# Variants of a minibinder against TFIID subunit 1

The target was transcription initiation factor TFIID subunit 1.

Target sequence: GSPLLDDDDQVAFSFILDNIVTQKMMAVPDSWPFHHPVNKKFVPDYYKVIVNPMDLETIRKNISKHKYQSRESFLDDVNLILANSVKYNGPESQYTKTAQEIVNVCYQTLTEYDEHLTQLEKDICTAKEAALEEAELESLDPMT

Starting binder sequence: GKTFMERALIRMVAYLDKILAAPDGDPQGVDGLTSEEIEDLLDLLAWQVPNMKKSIARRLKRDTTPAYLAEAGRNLSLIEQFDARYARARVKLA

A model of the two together, with the target as the first chain:
Amino acid sequence: GSPLLDDDDQVAFSFILDNIVTQKMMAVPDSWPFHHPVNKKFVPDYYKVIVNPMDLETIRKNISKHKYQSRESFLDDVNLILANSVKYNGPESQYTKTAQEIVNVCYQTLTEYDEHLTQLEKDICTAKEAALEEAELESLDPMT
Amino acid sequence: GKTFMERALIRMVAYLDKILAAPDGDPQGVDGLTSEEIEDLLDLLAWQVPNMKKSIARRLKRDTTPAYLAEAGRNLSLIEQFDARYARARVKLA
Repeated sequence: GSPLLDDDDQVAFSFILDNIVTQKMMAVPDSWPFHHPVNKKFVPDYYKVIVNPMDLETIRKNISKHKYQSRESFLDDVNLILANSVKYNGPESQYTKTAQEIVNVCYQTLTEYDEHLTQLEKDICTAKEAALEEAELESLDPMT
Repeated sequence: GKTFMERALIRMVAYLDKILAAPDGDPQGVDGLTSEEIEDLLDLLAWQVPNMKKSIARRLKRDTTPAYLAEAGRNLSLIEQFDARYARARVKLA
């Protein structure tokens, strides 16, 4: 495994993202359709229309596995929730209006924490580069 | 056509009917699911259906068009059918 996965800055970054999901995005009124993967048993045509499913529980699992080292990759998955709703429900659906609210509150909250998240992203990147350089030097040591 | 909520509710009610019609002590469970998987699914439905009801109530505060009233009526009827079956389905699985 990567030593970055146990990094304090990565843990802090992931913690902030998870709180945004639970305290802001999941709190949007009527957001329940986006909390869990769509169940094929009860909506069997969904996965015939939607190729790249995404939901807030899946994002939370990704966060717990430290998948996201930047806001950009996190927002790609968040925006996918909205894009899927536009495709399945249509741009004027009440479901899509709610998905838009989820995305909007996510952007607003990330903006509020911009300075801190920017520093964490830099420190994560630095730690990753340092870990890769150390691993490369160890692979060159004939005694190892 | 039917909305996402109405289509889901129709299938949820049908699934509860399938559980209620299954022989007691069926070792293979309903649709090939284990008892644990069925219980997890029912827990999810117990969370989803009250949220559907709350969403209907919230929208009724701002949308009383005849089209929406008809849609809400159909969904509330399906929710009533779900509630009528849910407790019996849980008892059967216990």

All structures and binding effects described here were predicted by computation, and none was measured.

## Trial 1: R58K

R58, in the binder's second helix, lay against target P29 and D30 and formed a salt bridge with D30. The predicted outcome of R58K was a large loss of binding.

Lysine kept the salt bridge but lost the packing against both residues. New contacts from binder F4 to target Y88 and binder R7 to target D45 did not compensate. Charge alone seemed insufficient here, perhaps because arginine's broad guanidinium group also supplied a packing surface.

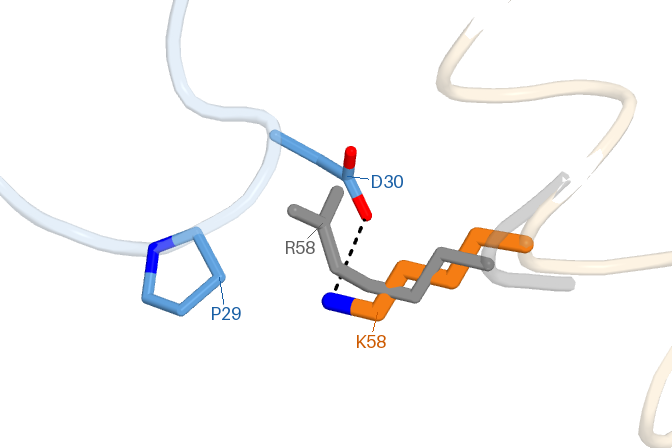
R58K beside target P29 and D30, with the old side chain in gray, the new one in orange and target residues in blue. These views use one predicted model apiece and draw its polar contacts as dashes; some don't hold up in repeat predictions, and the text doesn't count them.

## Trial 2: N51S

N51S shortened a polar side chain in helix 2 that rested against target W32. With serine introduced, the computed verdict was essentially no change in binding, and the parent sequence was retained.

Serine still touched W32, which suggested that a smaller polar group could stand in for the asparagine amide.

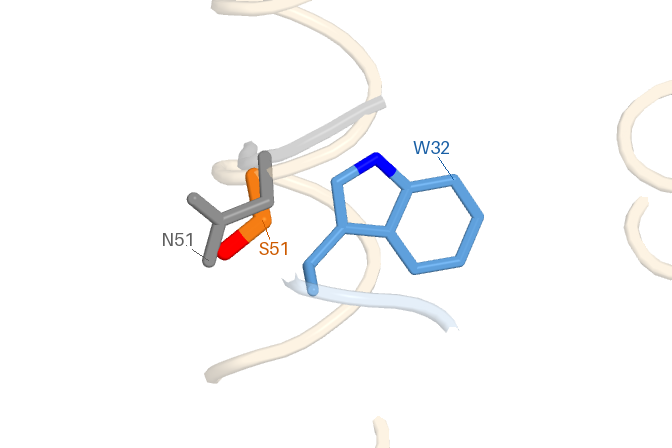
N51S shown with target W32.

## Trial 3: R59D

R59D reversed the charge of a helix 2 residue that only grazed target Q94. In models of the complex, the variant bound less favorably than the parent sequence.

The aspartate sat close to target D30, and repulsion between the two carboxylates probably outweighed a new contact between binder F4 and target Y88. Even a residue with little direct contact can feel nearby charges.

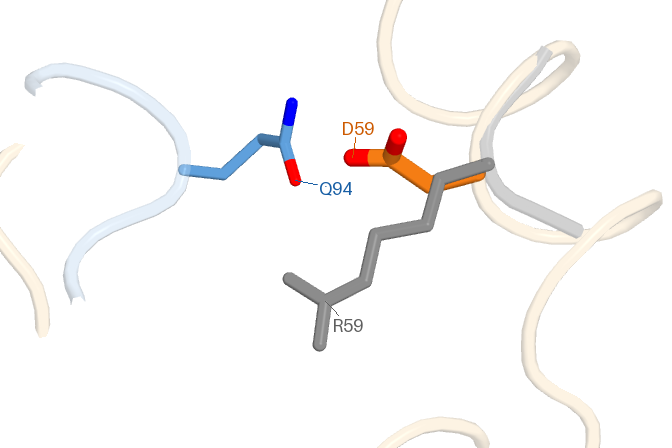
The R59D mutation and target Q94.

## Trial 4: M52I

Binder M52, in helix 2, leaned on target W32. Replacing it with isoleucine led to a predicted loss of binding.

Isoleucine still met W32, while binder F4 gained a contact with target Y88 and binder M5 with W32, so the contacts did not explain the loss. Flexible methionine may have fitted the indole ring better than a stiffer, beta-branched side chain.

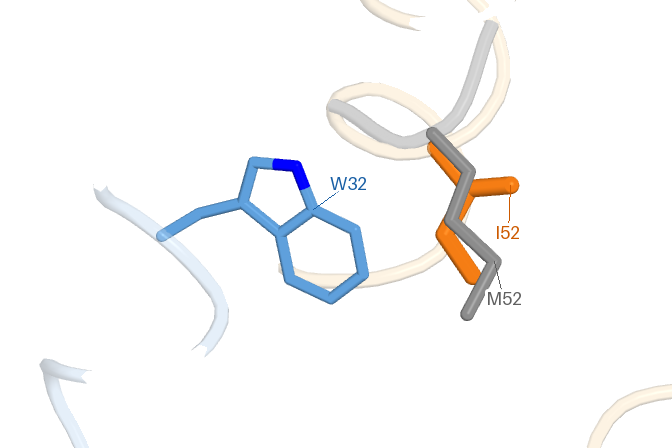
M52I next to target W32.

## Trial 5: F4T

F4T put threonine in place of a helix 1 phenylalanine that contacted target V43 and Y95. With this mutation, the prediction was for impaired binding.

Threonine kept the contact with Y95 but no longer reached V43. A small polar side chain probably left this largely hydrophobic site underfilled.

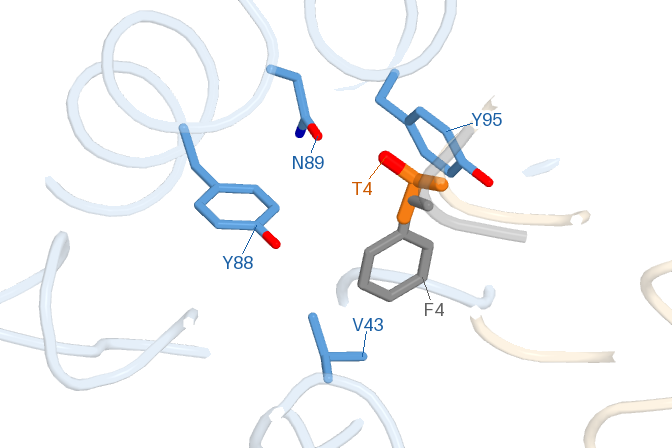
F4T among target V43, Y88, N89 and Y95.

## Trial 6: N51I

N51I exchanged the binder asparagine beside target W32 for a branched hydrophobic residue. The modelled variant bound far less favorably than the parent sequence.

It could not be placed reliably on the target, so no new contacts could be assigned. Since serine had been tolerated, the position may have needed a compact or polar side chain.

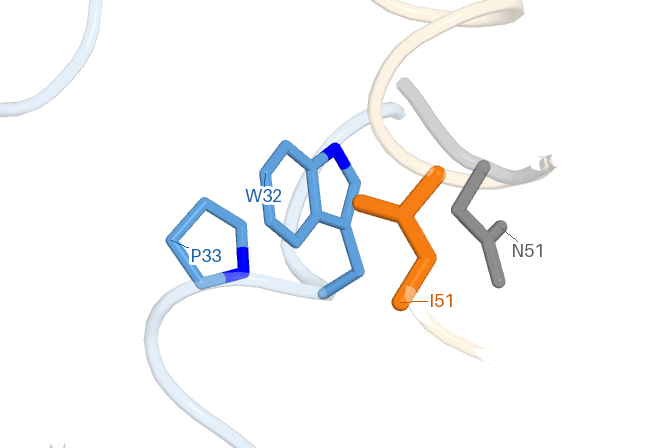
N51I laid onto the parent sequence's pose, with target W32 and P33.

## Trial 7: N51W

N51W placed a large aromatic ring at the same helix 2 position, where asparagine touched target W32. The computed result was a severe loss of binding.

The bound arrangement was again too uncertain to interpret. Taken with serine and isoleucine, this suggested that the position suited small polar residues, despite lying next to an aromatic ring on the target.

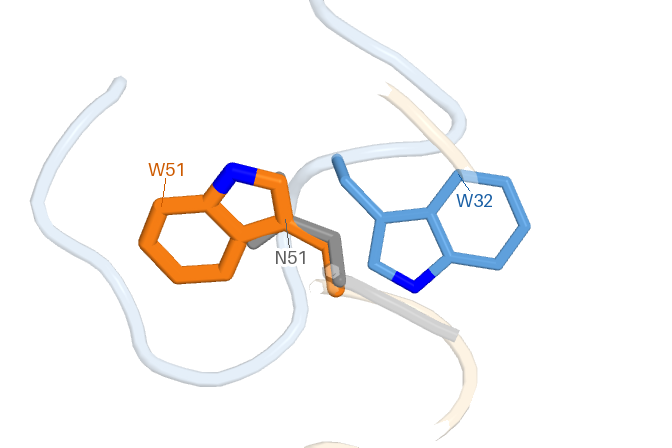
N51W shown with target W32.

## Trial 8: M12F

M12, in the binder's first helix, lay against target F42. When phenylalanine was introduced there, the modelled verdict was weaker binding.

The new ring still contacted F42, and binder D31 added packing against target K41, so no lost contact accounted for the result. A rigid ring may have matched this surface less well than methionine did.

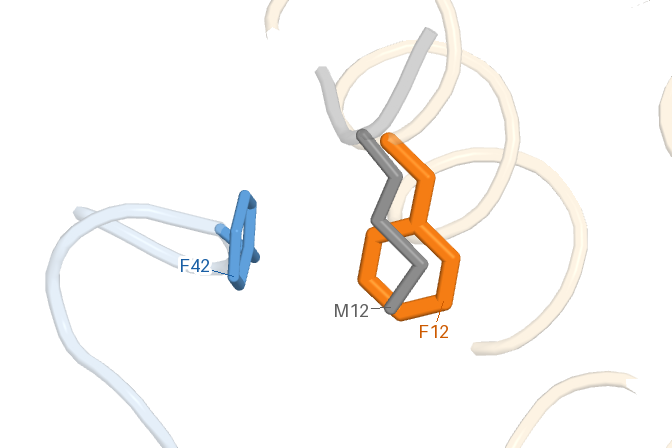
The M12F mutation beside target F42.

## Trial 9: Y15K

Y15K replaced a helix 1 tyrosine that rested on target K41 and F42. In the computed complex, this variant bound much less favorably than the parent sequence.

No dependable placement of the binder emerged, leaving the cause uncertain. Plausibly, the mutation both deprived F42 of an aromatic partner and brought a positive charge up to K41.

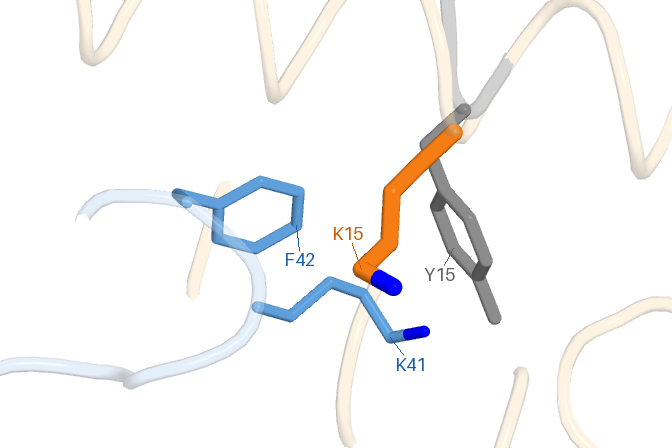
Y15K superimposed on the parent sequence's pose, with target K41 and F42.

## Trial 10: L41D

Binder L41, in helix 2, was in contact with target K41 and F42. The outcome of L41D was a predicted gain in binding, and the variant became the parent sequence.

The aspartate formed a salt bridge with target K41, which gave up its bridge to D31 in the binder's loop. Binder F4 also gained a contact with target Y88. An acid held on a helix may have been a better placed partner for the lysine than one on a loop.

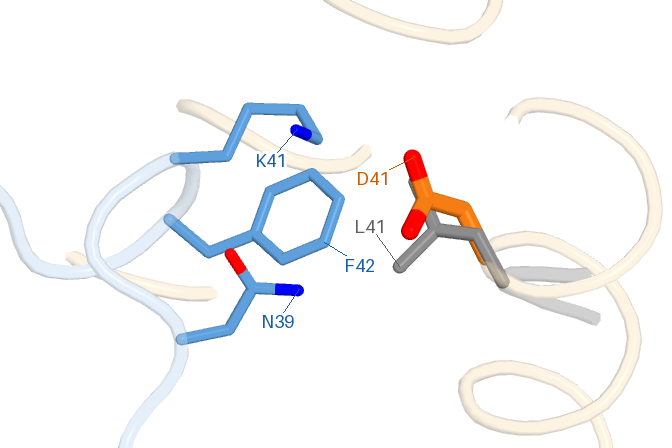
Binder mutation L41D with target N39, K41 and F42.

## Trial 11: L45A

L45A trimmed a helix 2 leucine that sat against target F42. With alanine introduced, the predicted verdict was improved binding, and the mutation was carried forward alongside L41D.

Alanine still touched F42. Elsewhere, binder F4 gained target W32 and V38 while losing Y88, and binder M5 made a backbone hydrogen bond to target Y95. Binder R58 lost its packing against target D30. These distant changes suggested that removing bulk let the binder settle into a better fit.

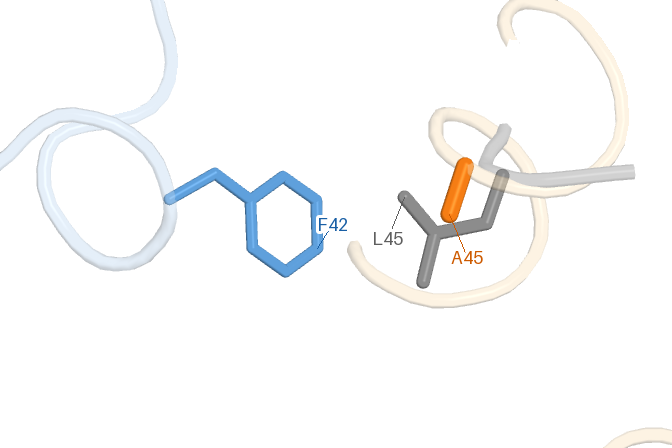
L45A next to target F42.

## Trial 12: F4Y

F4Y added a hydroxyl to the binder ring that now contacted target W32, V38, V43 and Y95. In the models, the variant bound about as favorably as the parent sequence, and it was not adopted.

Tyrosine kept these contacts except for V38. Set against the threonine result, this suggested that a large ring mattered here and that the hydroxyl brought no net benefit.

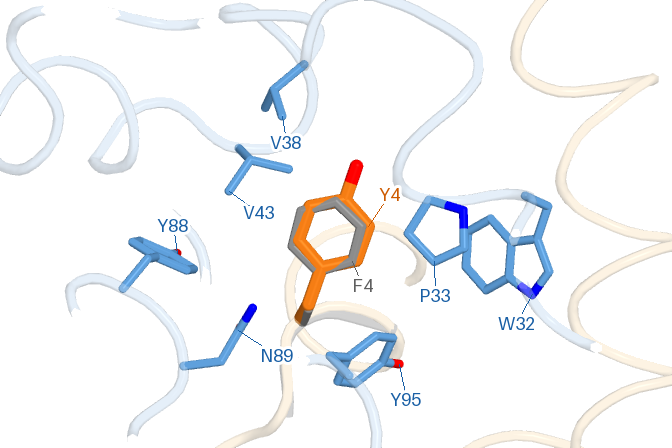
F4Y among target W32, P33, V38, V43, Y88, N89 and Y95.

## Trial 13: M12A

M12A cut back the helix 1 methionine lying against target F42. Its outcome was a loss of predicted binding.

Alanine scarcely reached F42, and binder L44 lost a contact with target N39. With both alanine and phenylalanine faring worse, methionine appeared to offer a useful combination of reach and flexibility.

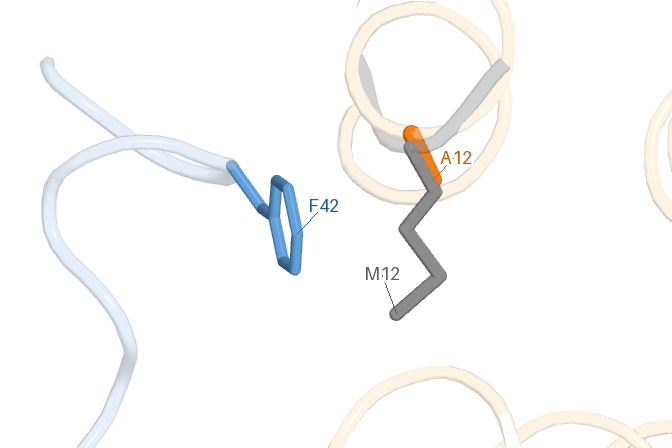
M12A shown with target F42.

## Trial 14: R11G

R11G removed a helix 1 side chain that lay along target F42 and P44. Once glycine was introduced, the computed verdict was an improvement in binding, and the mutation joined L41D and L45A in the parent sequence.

Glycine made only glancing contact with target K41 and F42, while binder F4 regained target Y88. The contacts offered little explanation, especially as glycine usually destabilizes helices. Removing arginine may have eased crowding around F42 or repulsion from K41.

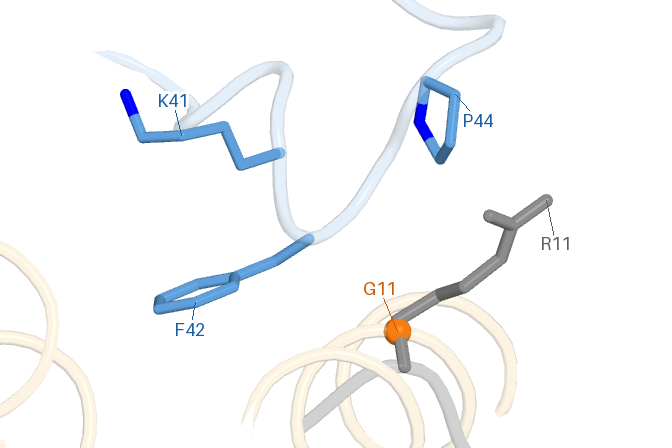
R11G with target K41, F42 and P44.

## Trial 15: R62Y

R62Y replaced a helix 2 arginine that formed a hydrogen bond with target Q94. The variant was modelled to bind about as well as the parent sequence, which stayed unchanged.

Tyrosine lost the hydrogen bond and only brushed Q94. That bond probably contributed little, as is common when water can satisfy the same polar groups.

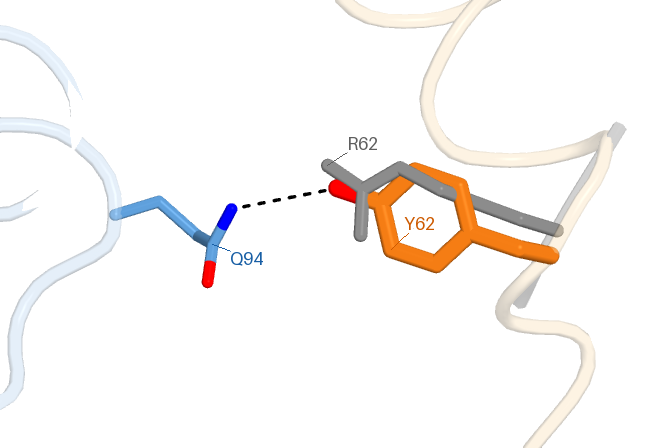
The R62Y mutation near target Q94.

## Trial 16: Q48Y

Binder Q48, in helix 2, rested against target W32. The outcome of Q48Y was no real change in predicted binding, and glutamine was kept.

Tyrosine also contacted W32. Binder M5 gained a contact with that tryptophan, while binder F4 lost target Y88. The site seemed to have room for a ring, with the changes elsewhere perhaps cancelling out.

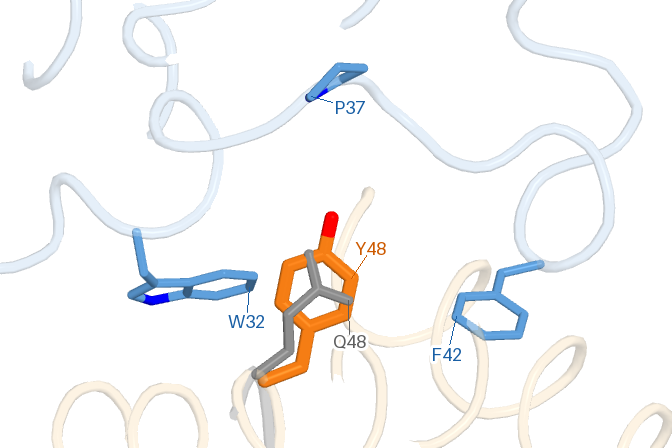
Q48Y with target W32, P37 and F42.

## The design with R11G, L41D and L45A

The best design of the series carried R11G, L41D and L45A. It was predicted to bind far better than the starting design, and its interface was modelled with confidence.

Final binder sequence: GKTFMERALIGMVAYLDKILAAPDGDPQGVDGLTSEEIEDDLDLAAWQVPNMKKSIARRLKRDTTPAYLAEAGRNLSLIEQFDARYARARVKLA

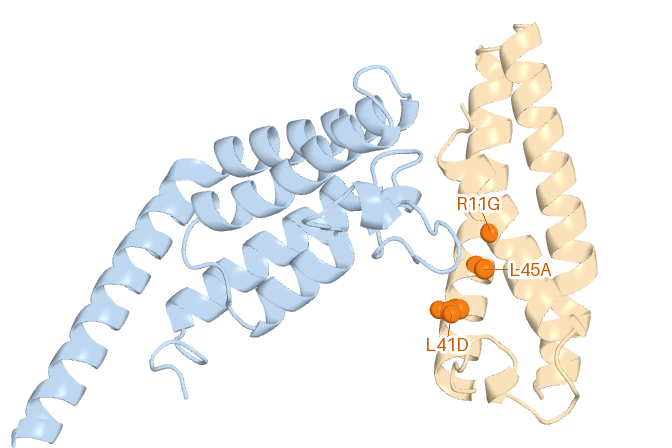
The whole final complex, with the target in pale blue, the binder in pale orange and the side chains that differ from the start as orange spheres.

## What the predictions favored for this target

The predictions favored an aromatic ring at binder position 4, where phenylalanine ended up among target W32, P33, V38, V43, Y88 and Y95. Tyrosine served about equally, whereas threonine fell short. Nearby, binder R7 formed a salt bridge with target D45 and a hydrogen bond with Y88, although it was never varied.

Around target K41 and F42, the models preferred a binder with flexible methionine at 12, tyrosine at 15 and aspartate at 41, which in the final complex also hydrogen-bonded to target N39. Small residues did better at binder positions 11 and 45, so more bulk against F42 was not necessarily helpful.

Target W32 was met by binder W47, Q48, N51, M52 and S55. Here the predictions favored a small polar residue at 51 and methionine over isoleucine at 52. Target D30 was served much better by arginine than by lysine at binder position 58. Binder positions 48 and 62 accepted tyrosine without benefit.

The binder changes to avoid most, by predicted binding, were bulky hydrophobic residues at 51 and lysine at 15 or 58. An acid at 59, close to target D30, and either alanine or phenylalanine at 12 were also disfavored.